Editing a minibinder against a Comamonadaceae azoreductase

How do you cover a surface where greasy side chains sit among arginines, serines and exposed loop backbone? Burying the hydrocarbon is generally favorable, but each polar group taken out of water needs a new partner. That is the problem posed by this site on the FMN-dependent NADPH-azoreductase from Comamonadaceae. All structures and binding effects here, however plausible, are computed rather than measured.

Target sequence: MTQLDIVGLCGSLRAGSINRMALNLVGRSMPQGMTLDTVELRDIPFFDGDVLAKGFPPSVLALRERIRKSDGVVIATPEYNFSIPGVLKNALDWVSRGDDQPFAHKPVAILSASPGPLGGARVQYDLRKVMLFMNAQVLAKPEVFIGAASGKFAPDGSCTDEATRNFASDQMAAFQRWIAGVQRMALA

Starting binder: SEKEEIIEQIEEIMEKLSEALFKLDEIYWLLNVSGASKEAIEKVDKAMDAIIKALWLLSKILEELQ

Predicted complex (target, then binder):
């Protein structure tokens, strides 16, 4: 049985963050035949054109290759100032440089957790615009917005909100089918 | 009622703590990329853990009142 290799990216560096808990929930919610490997963004330097002119830093090359090899990417992100957190945007800016595009035709699923009732709706639409630039194949539905998120996760990281667990499970089932469809389109 | 007022007050406190938690998450990143000491980064991390625990305990009070 071929296992789908999914890369997880988190818009927060901290392992104990709410969005890392949300990404971990998604990993536990994946159907049989999918696995999640969360890739850390801590070692990605600030984007700098002078650095790029000398070649990609090793950490950026590793991130680009890891994404390129994956069957899909799941991104869990908070919303800062209505938009994409710096750690995530910076990593994406690096990944998007160069002649190749690791995200090109890549299946992507997005979720977000925020303290407010919108659950990061604004950040998701900004992130979809970035994915459009990168020619990624983003899953349109179901959308997962985890509003009032701090009350939905216990300190041990478990999700205590049944509806949120169901949304994560439904999204991953849809994502598995989306990946299959995108792969089929590439063979046509 | 007094019970309804207490619930509203706890919910307001949880909202403010949650907003602070997410703000500290952004600060955590800024401290890391700016080269702050390991000790400073560790203190922010511990502060966030304390807020998460506080939110959990407050959620349990709400369950008892509702």

The binder has 66 residues and meets the target with two helices. Each round edits the incumbent, meaning the best design so far.

Round 1. The edit is Leu21 to Tyr, in helix 1, where the leucine rests against target Ile18. The variant behaves as a compromised binder in the prediction. It has no reliable pose, so poor accommodation of the larger ring is only a guess.

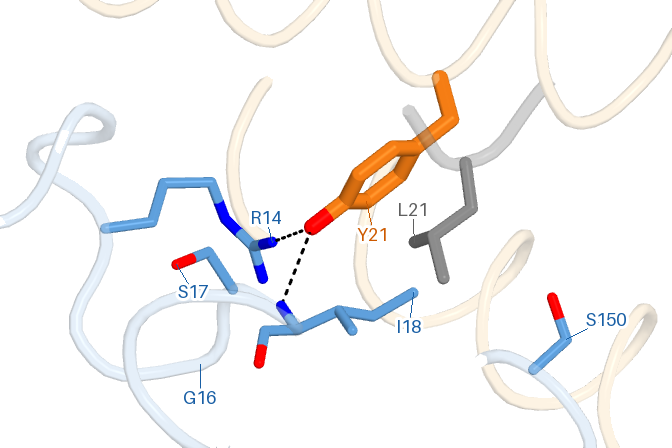
Leu21 to Tyr, with the old side chain gray, the new one orange and target residues, including Ser17 and Ile18, blue. Throughout, dashed lines are the polar contacts of just the one model drawn; some don't hold up in repeat predictions, and the text doesn't count them.

Round 2. Asp25 to Glu and Glu26 to Leu come together in helix 1. Asp25 hydrogen bonds to target Ser12 and Tyr80, and both old residues lie against that tyrosine. The computed verdict is reduced binding. The new geometry is uncertain, and either lengthening one acid or removing the other could be responsible.

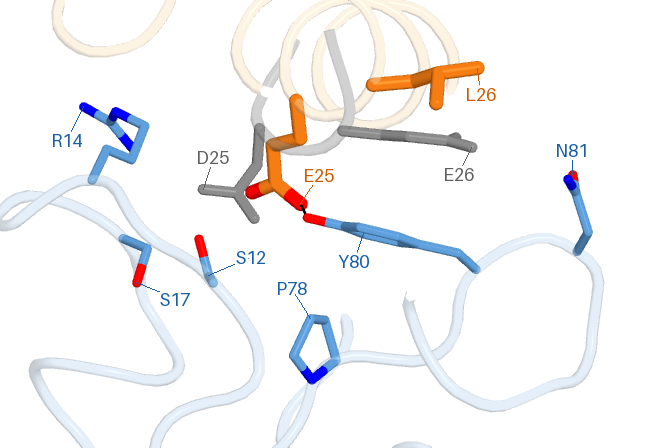
Asp25 to Glu and Glu26 to Leu, near target Ser12, Arg14 and Tyr80.

Round 3. Asp25 to His replaces the same partner of target Ser12 and Tyr80, while Asp49 to Pro replaces a helix 2 acid paired with target Arg14. It seems that the combination is unfavorable to predicted binding. No dependable pose emerges. Proline tends to disrupt helices and cannot form a salt bridge, but its effect cannot be separated from the histidine's.

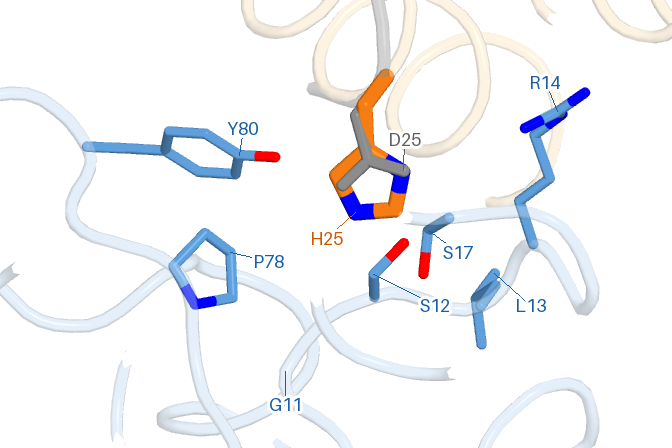
Asp25 to His, laid onto the earlier design's pose, near target Ser12, Arg14 and Tyr80.

Round 4. Glu19 to Arg reverses the charge of a helix 1 residue touching target Pro115. The variant is predicted to bind about as well as the incumbent, which stays. The arginine's contacts are unresolved, though the tie suggests that charge matters little here.

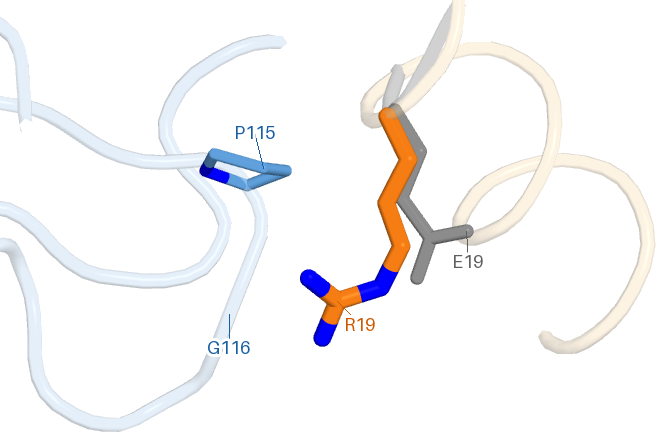
Glu19 to Arg, beside target Pro115 and Gly116.

Round 5. Tyr28 to Arg changes a helix 1 residue that lies against target Leu13 and Arg14 and hydrogen bonds to target Arg42. The modelled verdict is reduced binding. There is no trustworthy pose, but a positive charge near those arginines would plausibly be repelled.

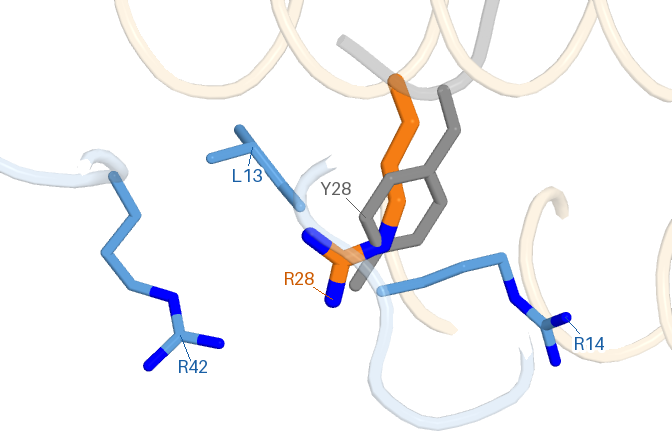
Tyr28 to Arg, with target Leu13, Arg14 and Arg42.

Round 6. Leu21 to Phe revisits the contact with target Ile18. This edit appears unfavorable to computed binding. Its placement is uncertain, but since phenylalanine and tyrosine both lose, ring bulk is a likelier cause than the hydroxyl.

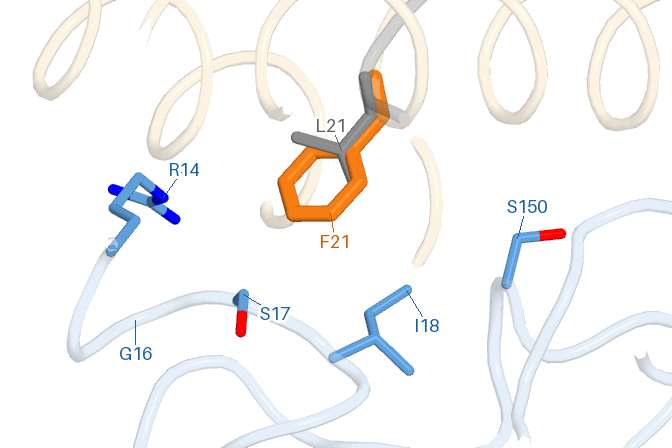
Leu21 to Phe, near target Ser17, Ile18 and Ser150.

Round 7. Ile52 to Asn alters a helix 2 residue that leans on target Pro155. The variant is predicted to be an improved binder and becomes the incumbent. Asn52 only grazes target Gly16, Ile18 and Met21. Elsewhere, binder Trp29, Leu30 and Trp56 pick up target Asn90, Phe46 and Gly151 respectively, while binder Ser18 and Phe22 give up some contacts. The asparagine's own contacts hardly explain the gain; perhaps losing a beta-branched side chain lets the helix settle differently.

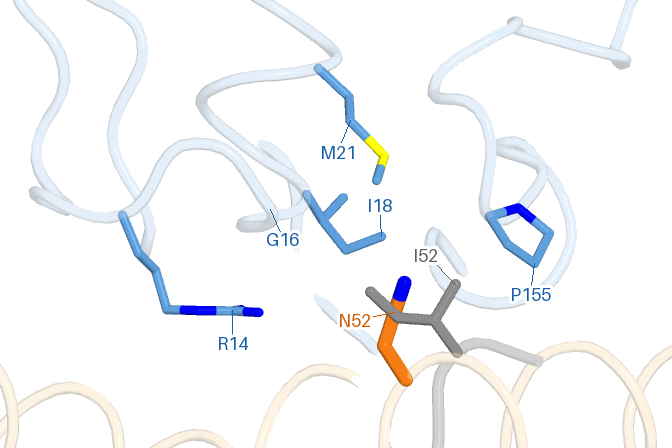
Ile52 to Asn, among target Gly16, Ile18, Met21 and Pro155.

Round 8. Leu21 to Tyr returns in the new incumbent, where the leucine has no persistent target contact. The predicted verdict is greatly reduced binding. Again the pose is unreliable. Taken together, the aromatic edits suggest that room is limited here even when leucine is not touching the target.

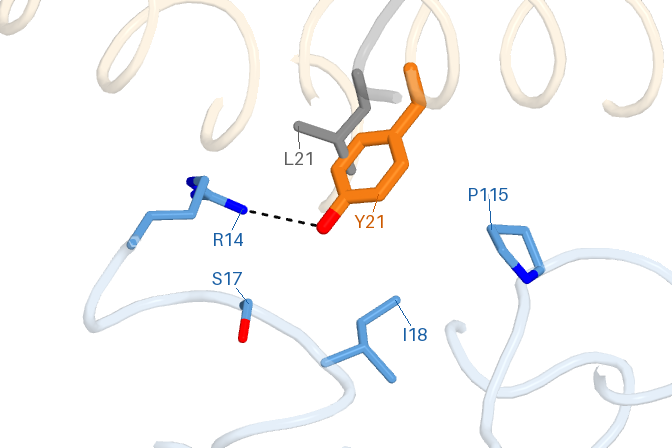
Leu21 to Tyr, near target Arg14, Ile18 and Pro115.

Round 9. Trp29 to Asn replaces a helix 1 ring spread over target Leu13, Phe46, Gly86, Val87 and Asn90. It seems that the edit favors modelled binding, and it is carried forward. Asn29 still touches target Leu13 and Val87 and now hydrogen bonds to the backbone of target Gly11 and Leu13. The pose shifts, restoring binder Ser18's hydrogen bond to target Ser150 but breaking binder Tyr28's to target Arg42. The small amide probably satisfies loop backbone that the ring could not.

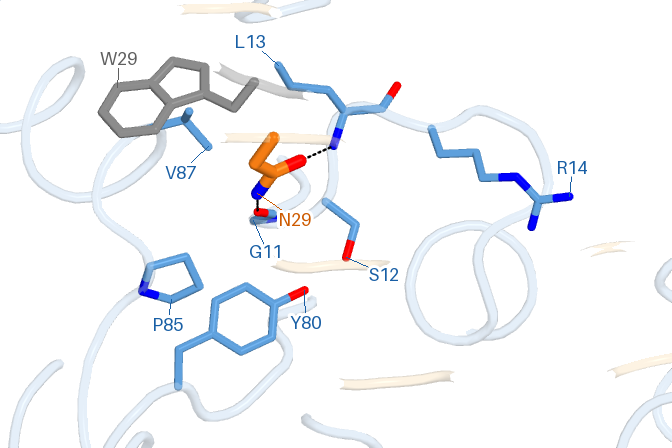
Trp29 to Asn, with target Gly11, Leu13 and Val87.

Round 10. Asp45 to Gln changes a helix 2 residue that engages target Arg14 through a salt bridge and a hydrogen bond involving backbone. The variant behaves as a severely compromised binder in the prediction. Its contacts cannot be assigned, but a neutral amide cannot keep the ion pair, which is the likely cost.

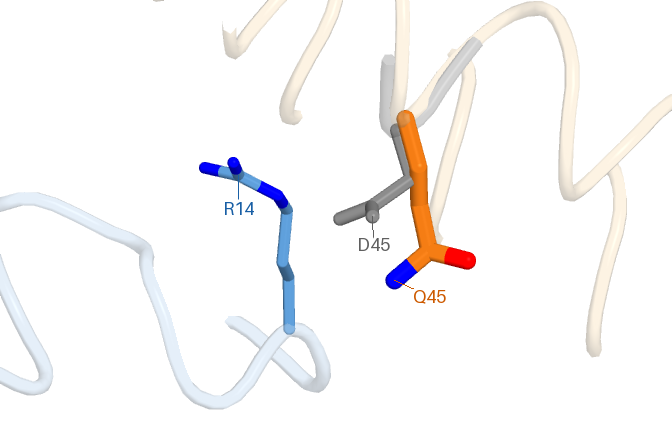
Asp45 to Gln, beside target Arg14.

Round 11. Asn29 to Tyr swaps the amide bonded to the backbone of target Gly11 and Leu13 for a ring. The computed verdict is reduced binding, so Asn29 stays. Tyr29 covers target Leu13, Phe46, Gly86 and Val87 much as tryptophan does, the backbone bonds vanish and the pose shifts again. Both aromatics trail asparagine, suggesting that those bonds outweigh broader coverage.

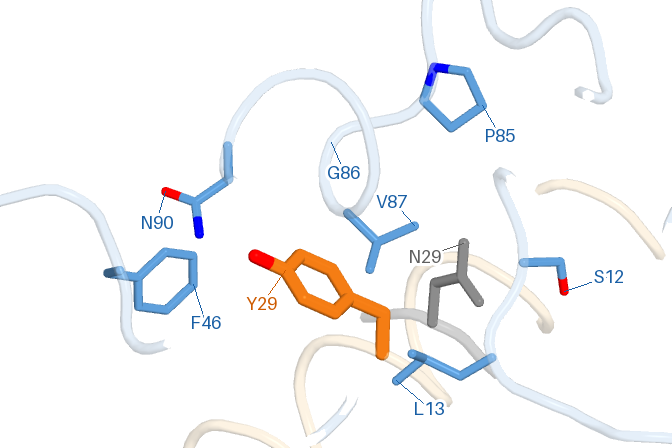
Asn29 to Tyr, with target Leu13, Phe46, Gly86 and Val87.

Round 12. Met48 to Ala shortens a helix 2 side chain lying against target Arg14. The edit appears favorable to predicted binding and joins the incumbent. Ala48 still touches the arginine, which gains a salt bridge with binder Asp25 and packing from binder Asp45. Asp25 also meets target Ser17, giving up its hydrogen bonds to target Ser12 and Tyr80. Less bulk may let the acids close around the arginine.

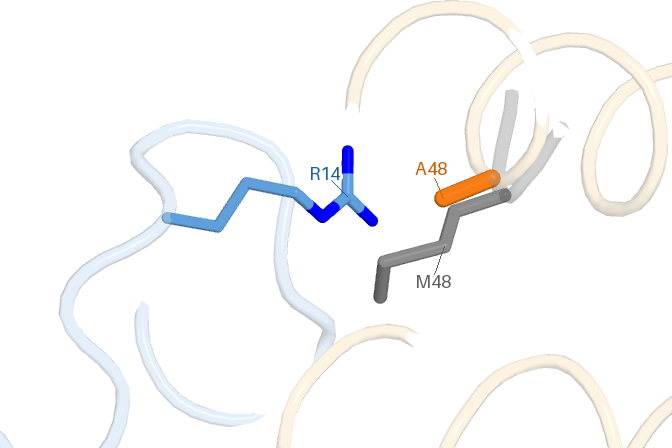
Met48 to Ala, beside target Arg14.

Round 13. Gln66 to Ser changes the binder's C-terminal residue, which has no lasting contact with the target. The variant is modelled as roughly equivalent to the incumbent and is not kept. Serine makes no steady contact either, which probably explains the tie.

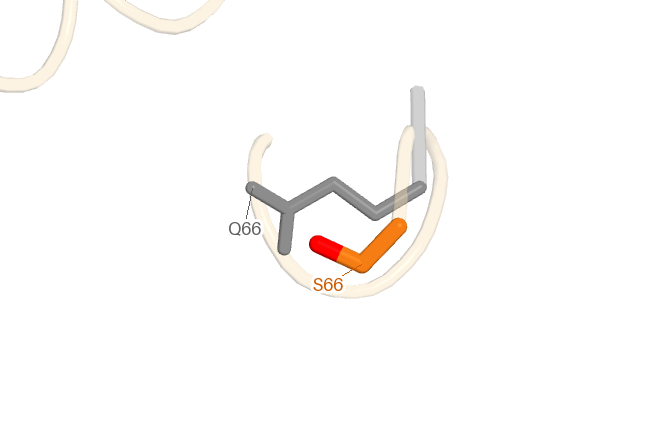
Gln66 to Ser, with no target residue close enough to draw.

Round 14. Asn32 to Thr in helix 1 comes with Ile61 to Ala in helix 2. Asn32 touches target Leu13 and hydrogen bonds to target Arg42, while Ile61 has no regular target partner. The predicted verdict is improved binding, and both edits are kept. Thr32 retains the leucine contact without the hydrogen bond, and Ala61 stays off the interface. These contacts do not explain the gain, and neither edit can be credited alone.

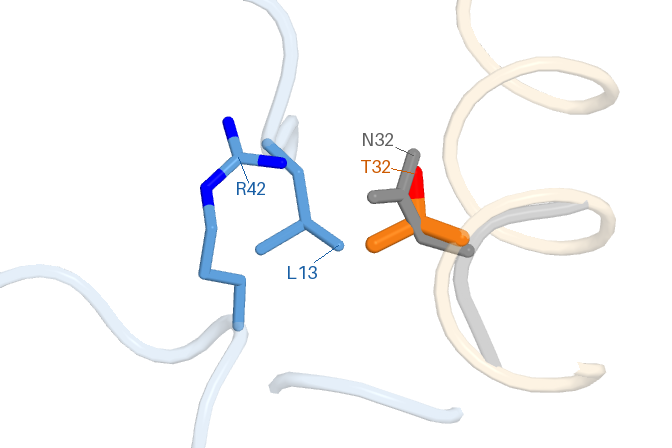
Asn32 to Thr, with target Leu13 and Arg42.

Round 15. Thr32 to His changes the residue now resting on target Leu13. It seems that this edit is inconsequential for computed binding, so threonine stays. His32 touches target Leu13 and Arg42 and hydrogen bonds to the arginine, while binder Tyr28 loses the bond it has meanwhile regained there. Trading one partner for another may simply cancel out.

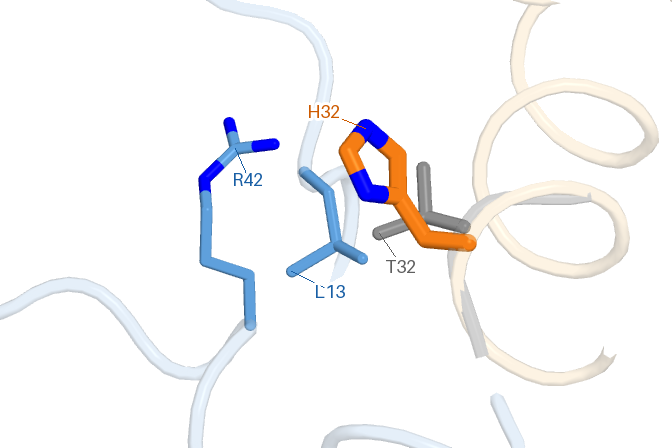
Thr32 to His, with target Leu13 and Arg42.

Round 16. Phe22 to Leu replaces a helix 1 ring nestled among target Ile18, Ala113, Ser114 and Pro115. The variant is predicted to be a much weaker binder. Leu22 touches target Tyr80 instead, and despite some new packing elsewhere, binder Ser18, Glu19 and Leu21 lose their respective interactions with target Ser150, Pro115 and Ile18. The ring probably seats this whole stretch of helix.

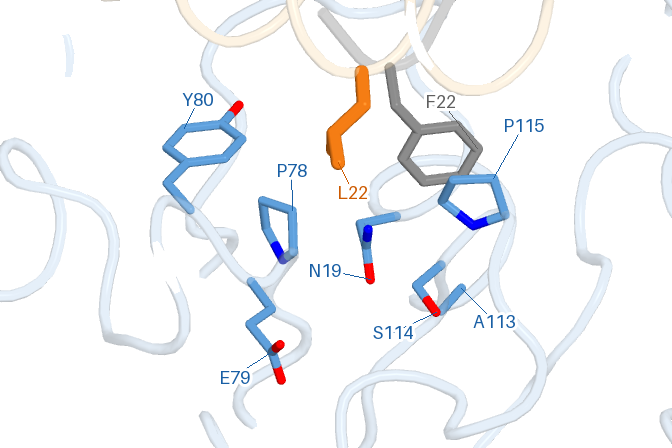
Phe22 to Leu, with target Tyr80, Ala113, Ser114 and Pro115.

Round 17. Asn52 to Met changes the helix 2 residue that now just brushes target Ile18, Met21, Phe153, Ala154 and Pro155. The modelled verdict is improved binding, and the edit is kept. Met52 packs against that same nonpolar patch. A long, flexible, unbranched chain plausibly fills it better than either isoleucine or asparagine.

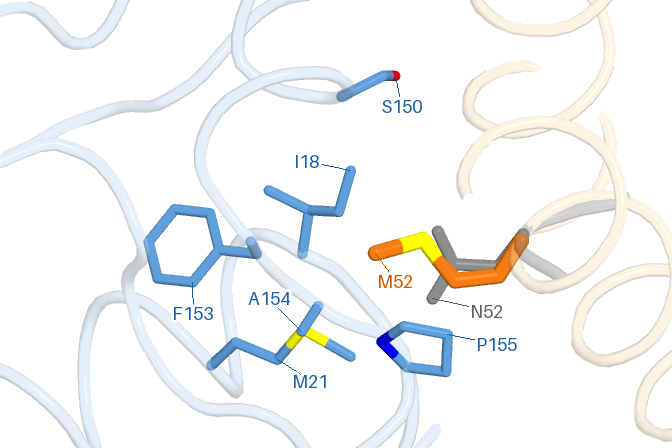
Asn52 to Met, among target Ile18, Met21, Phe153, Ala154 and Pro155.

The best design overall carries Trp29 to Asn, Asn32 to Thr, Met48 to Ala, Ile52 to Met and Ile61 to Ala. It is predicted to bind far better than the start, with a confidently modelled interface.

Final binder: SEKEEIIEQIEEIMEKLSEALFKLDEIYNLLTVSGASKEAIEKVDKAADAIMKALWLLSKALEELQ

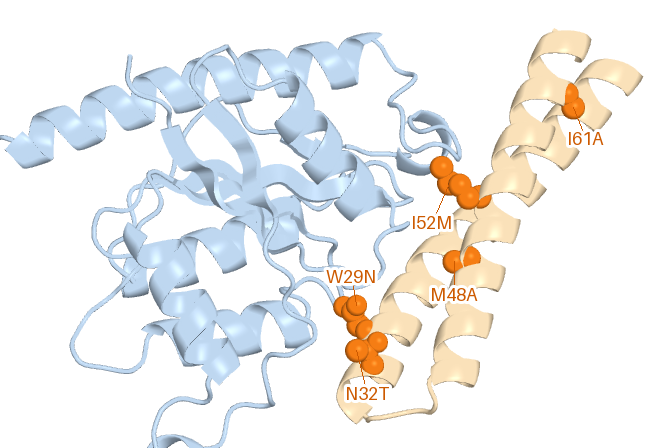
The final complex, with the target pale blue, the binder pale orange and side chains that differ from the start as orange spheres.

So what does this target want? For its nonpolar patches, the predictions favor an aromatic ring at binder position 22, against target Ile18 and Ala113 through Pro115, and a long, flexible hydrophobe at binder position 52. Binder Trp56 packs nearby on target Ala154, Pro155 and Thr160, though it is never varied.

For the polar features, they favor a small amide at binder position 29 to pair with the backbone of target Gly11 and Leu13. Target Arg14 is met by binder Asp25, Asp45 and Asp49, with a small residue at position 48 apparently leaving room; of these acids, only Asp45 is tested alone. Binder Tyr28 and Thr32 cover target Leu13 and Arg42.

The predictions argue against aromatics at binder positions 21 and 29, arginine at 28, a neutral amide at 45 and shrinking the ring at 22 to leucine. On this surface, they reward a side chain that matches its local patch in size and polarity, even when it covers less of the target.